# A nanobody against a DUF2007 domain protein from Thermaceae

The target was a DUF2007 domain-containing protein from Thermaceae, possibly just one domain of it: MAALHLTRESSPEGLPPEVCREVRAWLEAHEVNELVLDLTAEGFGVWIDPEPDAIPVGLVPLEALRNPRALVACLEEAYRVYLSGLNSSD

The starting binder was a 123-residue nanobody: QVQLVESGGGLVQAGGSLRLSCAASGRIDINHVMGWFRQAPGKERESVAAILLINGVTHYADSVKGRFTISRDNSKNTVYLQMNSLKPEDTAVYYCAADSKTYTVREEAFDYWGQGTQVTVSS

This is the structural model for those sequences.
Amino acid sequence: MAALHLTRESSPEGLPPEVCREVRAWLEAHEVNELVLDLTAEGFGVWIDPEPDAIPVGLVPLEALRNPRALVACLEEAYRVYLSGLNSSD
Amino acid sequence: QVQLVESGGGLVQAGGSLRLSCAASGRIDINHVMGWFRQAPGKERESVAAILLINGVTHYADSVKGRFTISRDNSKNTVYLQMNSLKPEDTAVYYCAADSKTYTVREEAFDYWGQGTQVTVSS
């Protein structure tokens, strides 16, 4: 299965339309330009506005990919981790 | 200040297994990425595996997927690399590293490095 690239303007073929609509709304609300979901050893990894060689900041279970509410919940959790890296208190 | 100490390297025959450990001392932030890099003679150092300490999410180089497993024990400030089905191509010095919280496997993002442990896989 190929990586799923979602932007505020595009939807991949691998997701139901209602899931794509909810994710695009989420991207807009959080000012995220690019979301990548791709298979890892533990499930679908989540990359938020990734730079080259970025690692995933969250996971999405396979069953959540077809459930808009479940997917957004996974994205919120990943977003909190993402923000923690940007707001490091070192 | 973080200090990293690797252990568990050695000589093993192809098809064998080794488990590397990396103990961190000092103040380790749960937001760090910890990982393993390796450098074979005459080659540039490359990322092998990484784990995000806050949630346990992992990342692997394509060459080791399915054979190597990174894991963590936050109560001991330790990460592990289980290496199975070893090949001669896995021969290298393996380094533990911790990043500056940039969530990447680029070498320049890692501020803390161990001294390395030799892994030699004979055919």
């Amino acid at each position: 299965m190929a990586a799923l690239h979602l932007t505020r303007e595009s939807s991949p073929e691998g997701l139901p339309p209602e899931v794509c609509r909810e994710v695009r709304a989420w991207l807009e609300a959080h000012e995220v330009n690019e979301l990548v979901l791709d298979l890892t050893a533990e499930g679908f990894g989540v990359w938020i506005d990734p730079e080259p060689d970025a690692i995933p900041v969250g996971l999405v279970p396979l069953e959540a990919l077809r459930n808009p509410r479940a997917l957004v919940a996974c994205l919120e959790e990943a977003y909190r981790v993402y923000l923690s890296g940007l707001n490091s208190s070192d | 200040q973080v200090q990293l100490v690797e252990s568990g390297g050695g000589l093993v025959q192809a098809g064998g297994s080794l488990r590397l450990s990396c103990a961190a001392s000092g103040r380790i932030d749960i937001n760090h990425v910890m990982g393993w890099f390796r450098q074979a003679p005459g080659k540039e150092r490359e990322s092998v595996a990484a784990i995000l300490l806050i949630n346990g999410v992992t990342h692997y180089a394509d060459s080791v997927k399915g054979r190597f497993t990174i894991s963590r024990d936050n109560s001991k400030n330790t990460v592990y690399l289980q290496m199975n089905s070893l090949k001669p191509e896995d021969t290298a010095v393996y380094y533990c590293a911790a990043d500056s919280k940039t969530y990447t496997v680029r070498e320049e993002a890692f501020d803390y490095w161990g001294q390395g442990t030799q892994v030699t896989v004979s055919s």

The site on the target was built around a loop, P52 to P56, and the strand that followed it, V57 to L59. Beside these lay a helix presenting V81, S84, G85 and S88, and a separate loop carrying E42. The nanobody's CDR2 lay along the strand, CDR3 paired its backbone with target D53 and I55, and CDR1 reached I55 as well.

Residues are numbered sequentially along each chain, with no antibody scheme. All structures and binding effects here were predicted by a model, and experiments might show something different. Each design was made from the best one so far, the baseline, and compared with it.

## The hydrophobic centre and CDR3

The first design made the edit L52Y in CDR2, where the leucine had only grazed target I55, P56, V57 and V81. The predicted effect was negative, and the nanobody could no longer be placed reliably. Light contact need not mean spare room, and a rigid ring with a polar tip probably fitted poorly among these nonpolar residues.

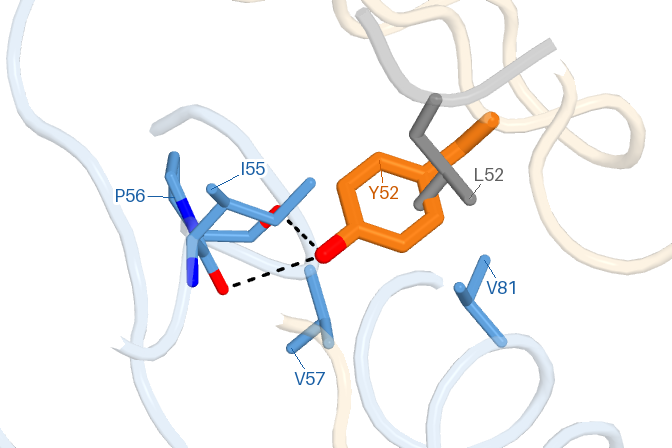
Binder edit L52Y near target I55, P56, V57 and V81, with the old side chain in gray, the new one in orange and target residues in blue. Throughout, dashed lines are the polar contacts of just the one model drawn; some don't hold up in repeat predictions, and the text doesn't count them.

Y103H changed a well-connected CDR3 residue. The tyrosine paired its backbone with target I55, lay against V57, V81 and G85, and hydrogen-bonded to the backbone of the last two. The predicted effect was neutral, so the baseline stayed. Histidine kept the backbone pairing and the packing against target V57 and V81 but lost the other helix contacts, while binder T104 traded its bond to target D53 for contact with A54. This suggested that the pairing and ring packing mattered more than the hydroxyl.

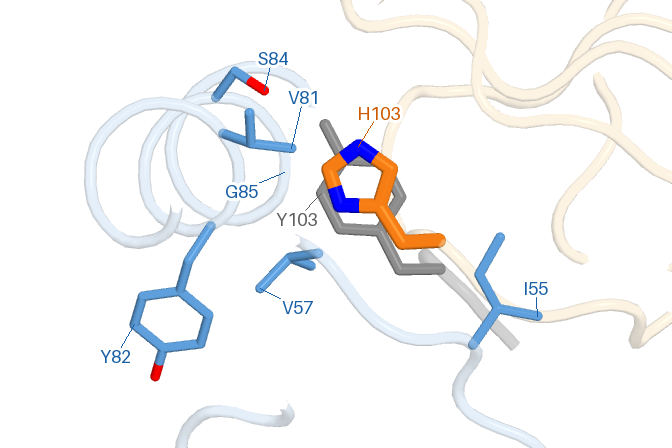
Binder edit Y103H with target I55, V57, V81, Y82, S84 and G85.

N31Y/K101D/T104W altered CDR1 and CDR3 together. Binder N31 had brushed target S84, K101 had formed a salt bridge with D90, and T104 had hydrogen-bonded to the backbone of D53. The result was a predicted loss, with no dependable binding mode. An aspartate could have been repelled by target D90, or either new ring could have crowded the interface, but the edits could not be judged separately.

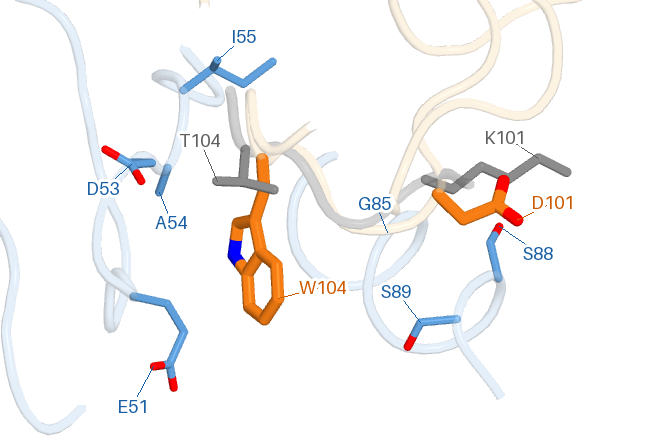
Binder edits T104W and K101D with target E51, D53, A54, I55, G85, S88 and S89.

T102L replaced a CDR3 threonine that had no consistent contact with the target. It brought a predicted gain and became the baseline. The leucine just reached target G85, and binder N31 settled against S84, although binder R106 lost its salt bridge to target E51. Such modest changes did not fully explain the gain, but the loop may have sat better beside the helix.

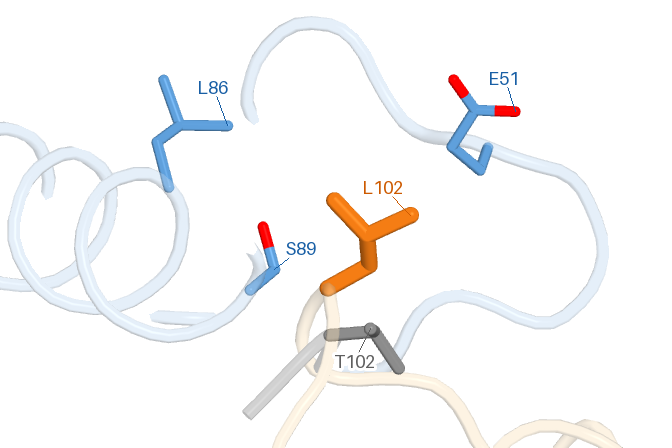
Binder edit T102L with target E51, L86 and S89.

Next came T104H, at the threonine that hydrogen-bonded to the backbone of target D53. Here the predicted effect was negative. The histidine rested against target E51 without making that bond, and binder N31 came away from S84. A short hydroxyl side chain seemed better suited than a ring to reaching the target's main chain.

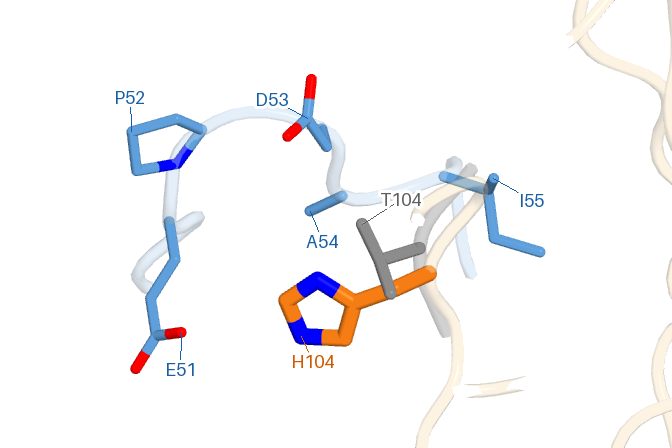
Binder edit T104H with target E51, P52, D53, A54 and I55.

## CDR1 beside the target loop

V33F put an aromatic ring where the binder's valine had rested against target I55. The predicted loss was large, and the model found no convincing arrangement of the complex. Phenylalanine is also hydrophobic, so a mismatch with the space the valine filled was the likelier cause.

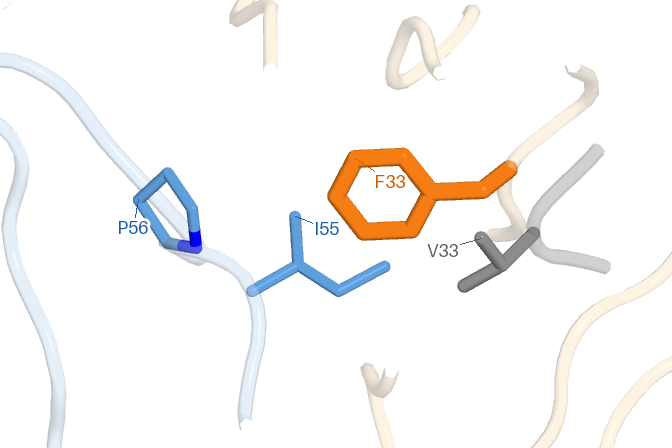
Binder edit V33F with target I55 and P56.

One position back, H32N replaced a histidine that made no lasting target contact. Predicted binding was essentially unchanged, and the edit was not kept. The asparagine did not engage the target either, and the contact between binder N31 and target S84 disappeared, which suggested that this contact counted for little.

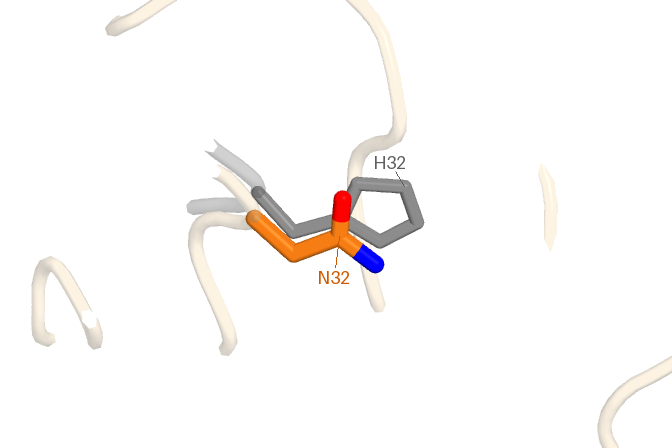
Binder edit H32N, with no target residue close enough to be drawn.

## The strand and the helix face

I54F/V57I/S100D enlarged two CDR2 side chains and added a charge to CDR3. Binder I54 had packed against target V81, binder V57 had covered target P56, G58 and L59, and binder S100 had skimmed target S88. A large predicted loss followed, and the nanobody's position became uncertain. Extra bulk on surfaces already in contact was a plausible cause, though the aspartate could also have contributed.

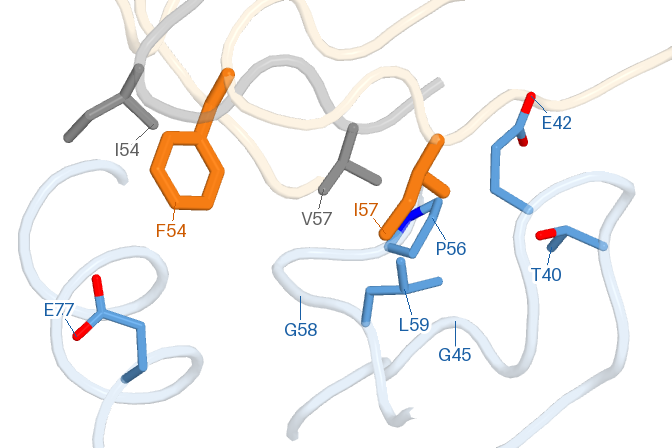
Binder edits V57I and I54F with target T40, E42, G45, P56, G58, L59 and E77.

In M34I/I54V/L102G, the binder's M34 had no regular target contact, I54 lay against target V81, and L102 lightly touched target G85. The predicted effect was positive, and all three edits entered the baseline. V54 still met target V81, G102 grazed G85 and S88, and I34 stayed out of the interface. Valine was evidently enough to cover V81, but the contacts did not reveal which edit helped. Position 34 usually points into a nanobody's core, so any effect there was probably indirect.

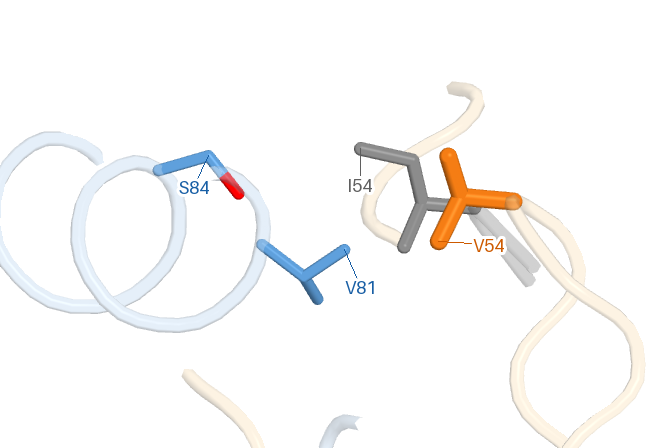
Binder edit I54V with target V81 and S84.

N55L/V57I/G102I made the binder more hydrophobic. Its N55 had hydrogen-bonded to the backbone of target V57, its own V57 had lain over target P56, G58 and L59, and G102 had brushed the helix. This design showed a large predicted loss.

Binder L55 packed against target V57 and G58 without the hydrogen bond, I57 no longer reached target G58, and I102 met target E51. Binder T58, Y103 and T104 gained hydrogen bonds, but H59 left target P56 and V105 stopped packing against D53. Leucine cannot satisfy a backbone polar group as asparagine does, which may have been costly. However, V57I had now appeared in two designs with large predicted losses and was also suspect.

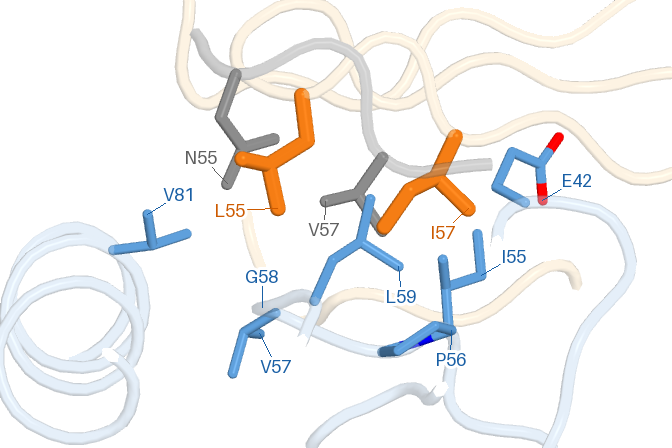
Binder edits V57I and N55L with target E42, I55, P56, V57, G58, L59 and V81.

G102R was then tested alone, at the glycine that skimmed target G85 and S88. The predicted effect was strongly negative. Arginine found no stable partner, and although binder Y103 gained a bond to the backbone of target V81, packing was lost between binder V57 and target G58, H59 and P56, and Y103 and I55. Since leucine and glycine had both been accommodated, the long, charged side chain may have unsettled the loop and shifted the nanobody.

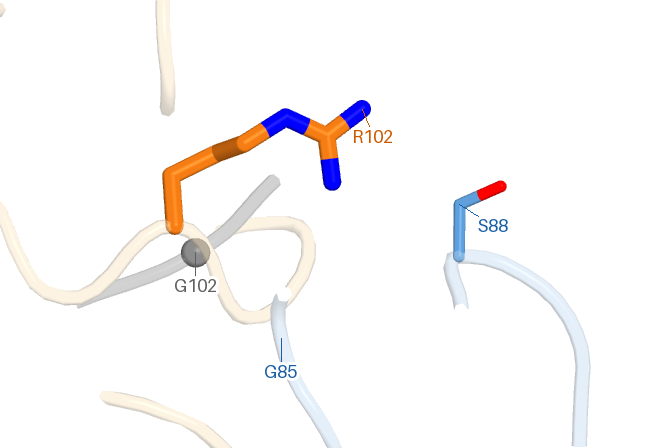
Binder edit G102R with target G85 and S88.

## Around target D53 and I55

T104H was tried again on the newer baseline, where the threonine still bonded to the backbone of target D53. It again gave a predicted loss. Histidine lay against target E51 and A54 this time, but the hydrogen bond was missing as before, strengthening the inference that packing could not replace it.

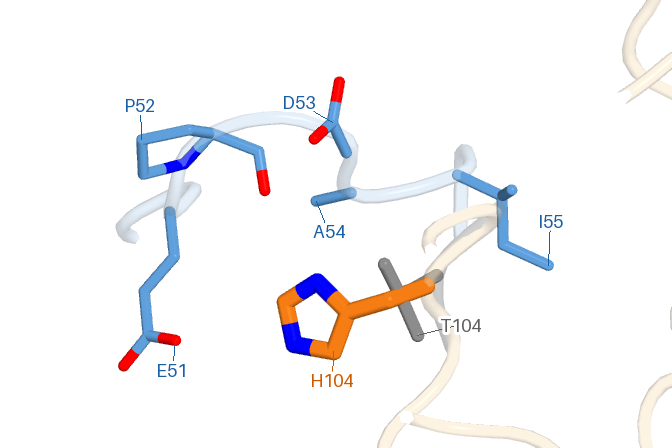
Binder edit T104H on the newer baseline, with target E51, P52, D53, A54 and I55.

L52V/G102L/V105T combined a CDR2 edit with two in CDR3. By now binder L52 packed against target I55 and V57, while G102 grazed G85 and S88. Binder V105 paired its backbone with target D53 and leaned on D53 and I55. The combination produced a predicted gain and was carried forward.

Binder V52 kept only the contact with target I55, L102 brushed G85, and H32 gained a hydrogen bond to S88. T105 gave up the valine's packing but kept the backbone pairing and added a bond to the backbone of target D53. Threonine offers a hydroxyl in roughly valine's shape, which should suit an exposed main chain, though no edit here could be credited alone.

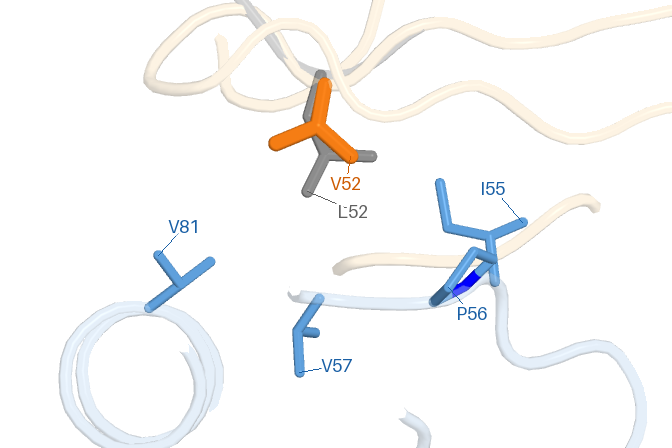
Binder edit L52V with target I55, P56, V57 and V81.

## The CDR1 loop

V33G removed the binder side chain that sat against target I55. The predicted effect was strongly negative, leaving no well-defined complex. Glycine probably left a gap beside I55 and may also have loosened CDR1.

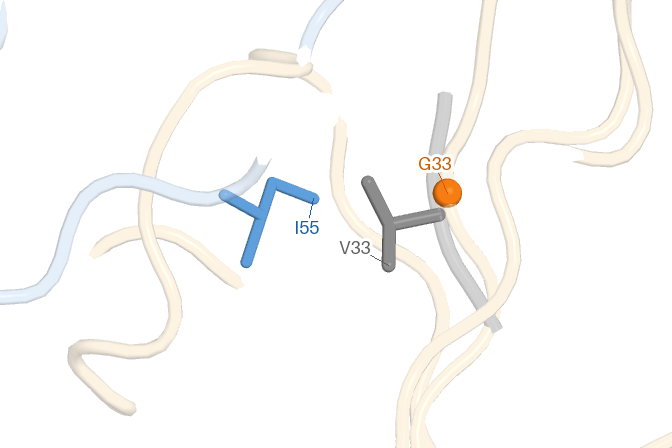
Binder edit V33G with target I55.

V33L offered target I55 a side chain one carbon larger than the valine it had been touching. This was a large predicted loss as well, again without a reliable placement. With phenylalanine, glycine and leucine all disfavored, the position appeared to need valine's particular size and branching close to the backbone.

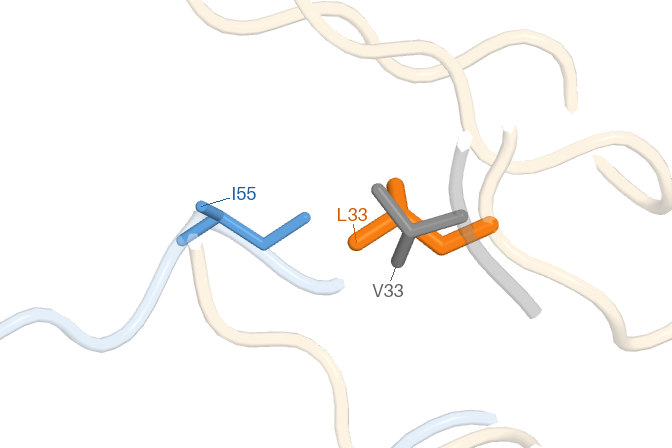
Binder edit V33L with target I55.

I30S replaced a CDR1 isoleucine that had no persistent target contact. The design registered a predicted gain and became the baseline. Serine made no steady contact either, and binder H32 lost its bond to target S88, so the contacts did not account for the gain. A small polar residue may simply have suited this part of the loop better.

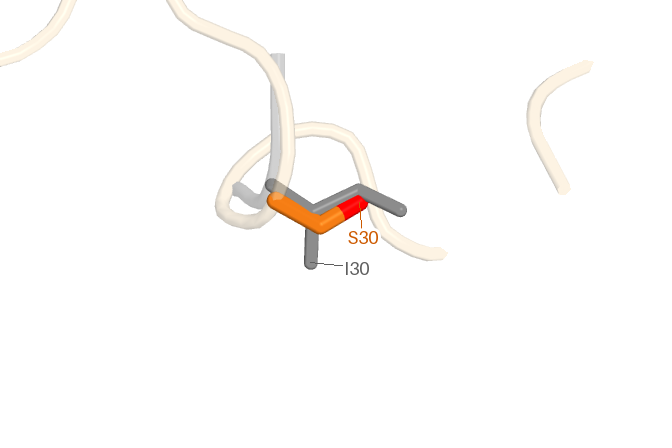
Binder edit I30S, with no target residue close enough to be drawn.

## The assembled complex

The best design overall carried I30S/M34I/L52V/I54V/T102L/V105T: QVQLVESGGGLVQAGGSLRLSCAASGRIDSNHVIGWFRQAPGKERESVAAIVLVNGVTHYADSVKGRFTISRDNSKNTVYLQMNSLKPEDTAVYYCAADSKLYTTREEAFDYWGQGTQVTVSS

Its predicted gain over the start was large, and its interface was modelled with confidence.

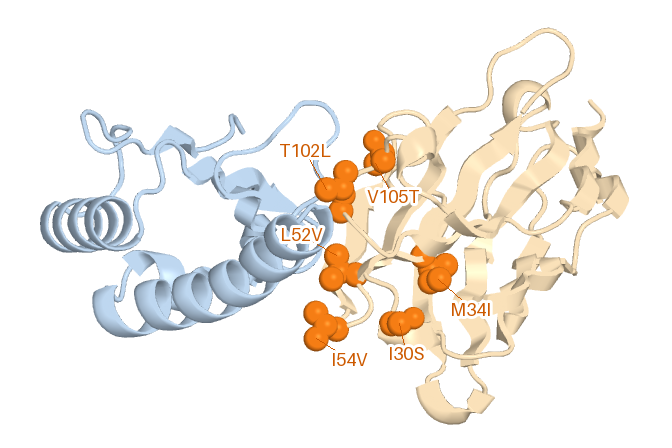
The final complex, with the target in pale blue, the binder in pale orange and side chains that differ from the start as orange spheres.

## What the target wants

The predictions favored compact hydrophobic side chains at the centre. Target I55 was met by binder V33, V52 and H59, target V81 by binder V54, and target P56 and G58 by binder V57. Position 33 accepted none of the replacements for valine, and every design that enlarged 52, 54 or 57 was a predicted loss, although the last two were changed only in combinations.

Around that centre, the predictions favored short polar side chains that could reach the target's backbone: binder N55 for target V57, and T104 and T105 for D53. Binder T58 added a hydrogen bond to target E42. The binder's main chain paired with target I55 at position 103 and with D53 at 105, while a ring at 103, tyrosine or histidine, covered target V57 and V81.

At the margins, the favored designs had leucine or glycine at binder position 102 and serine at 30. The predictions argued against arginine at 102, rings at 104, and extra bulk near target I55.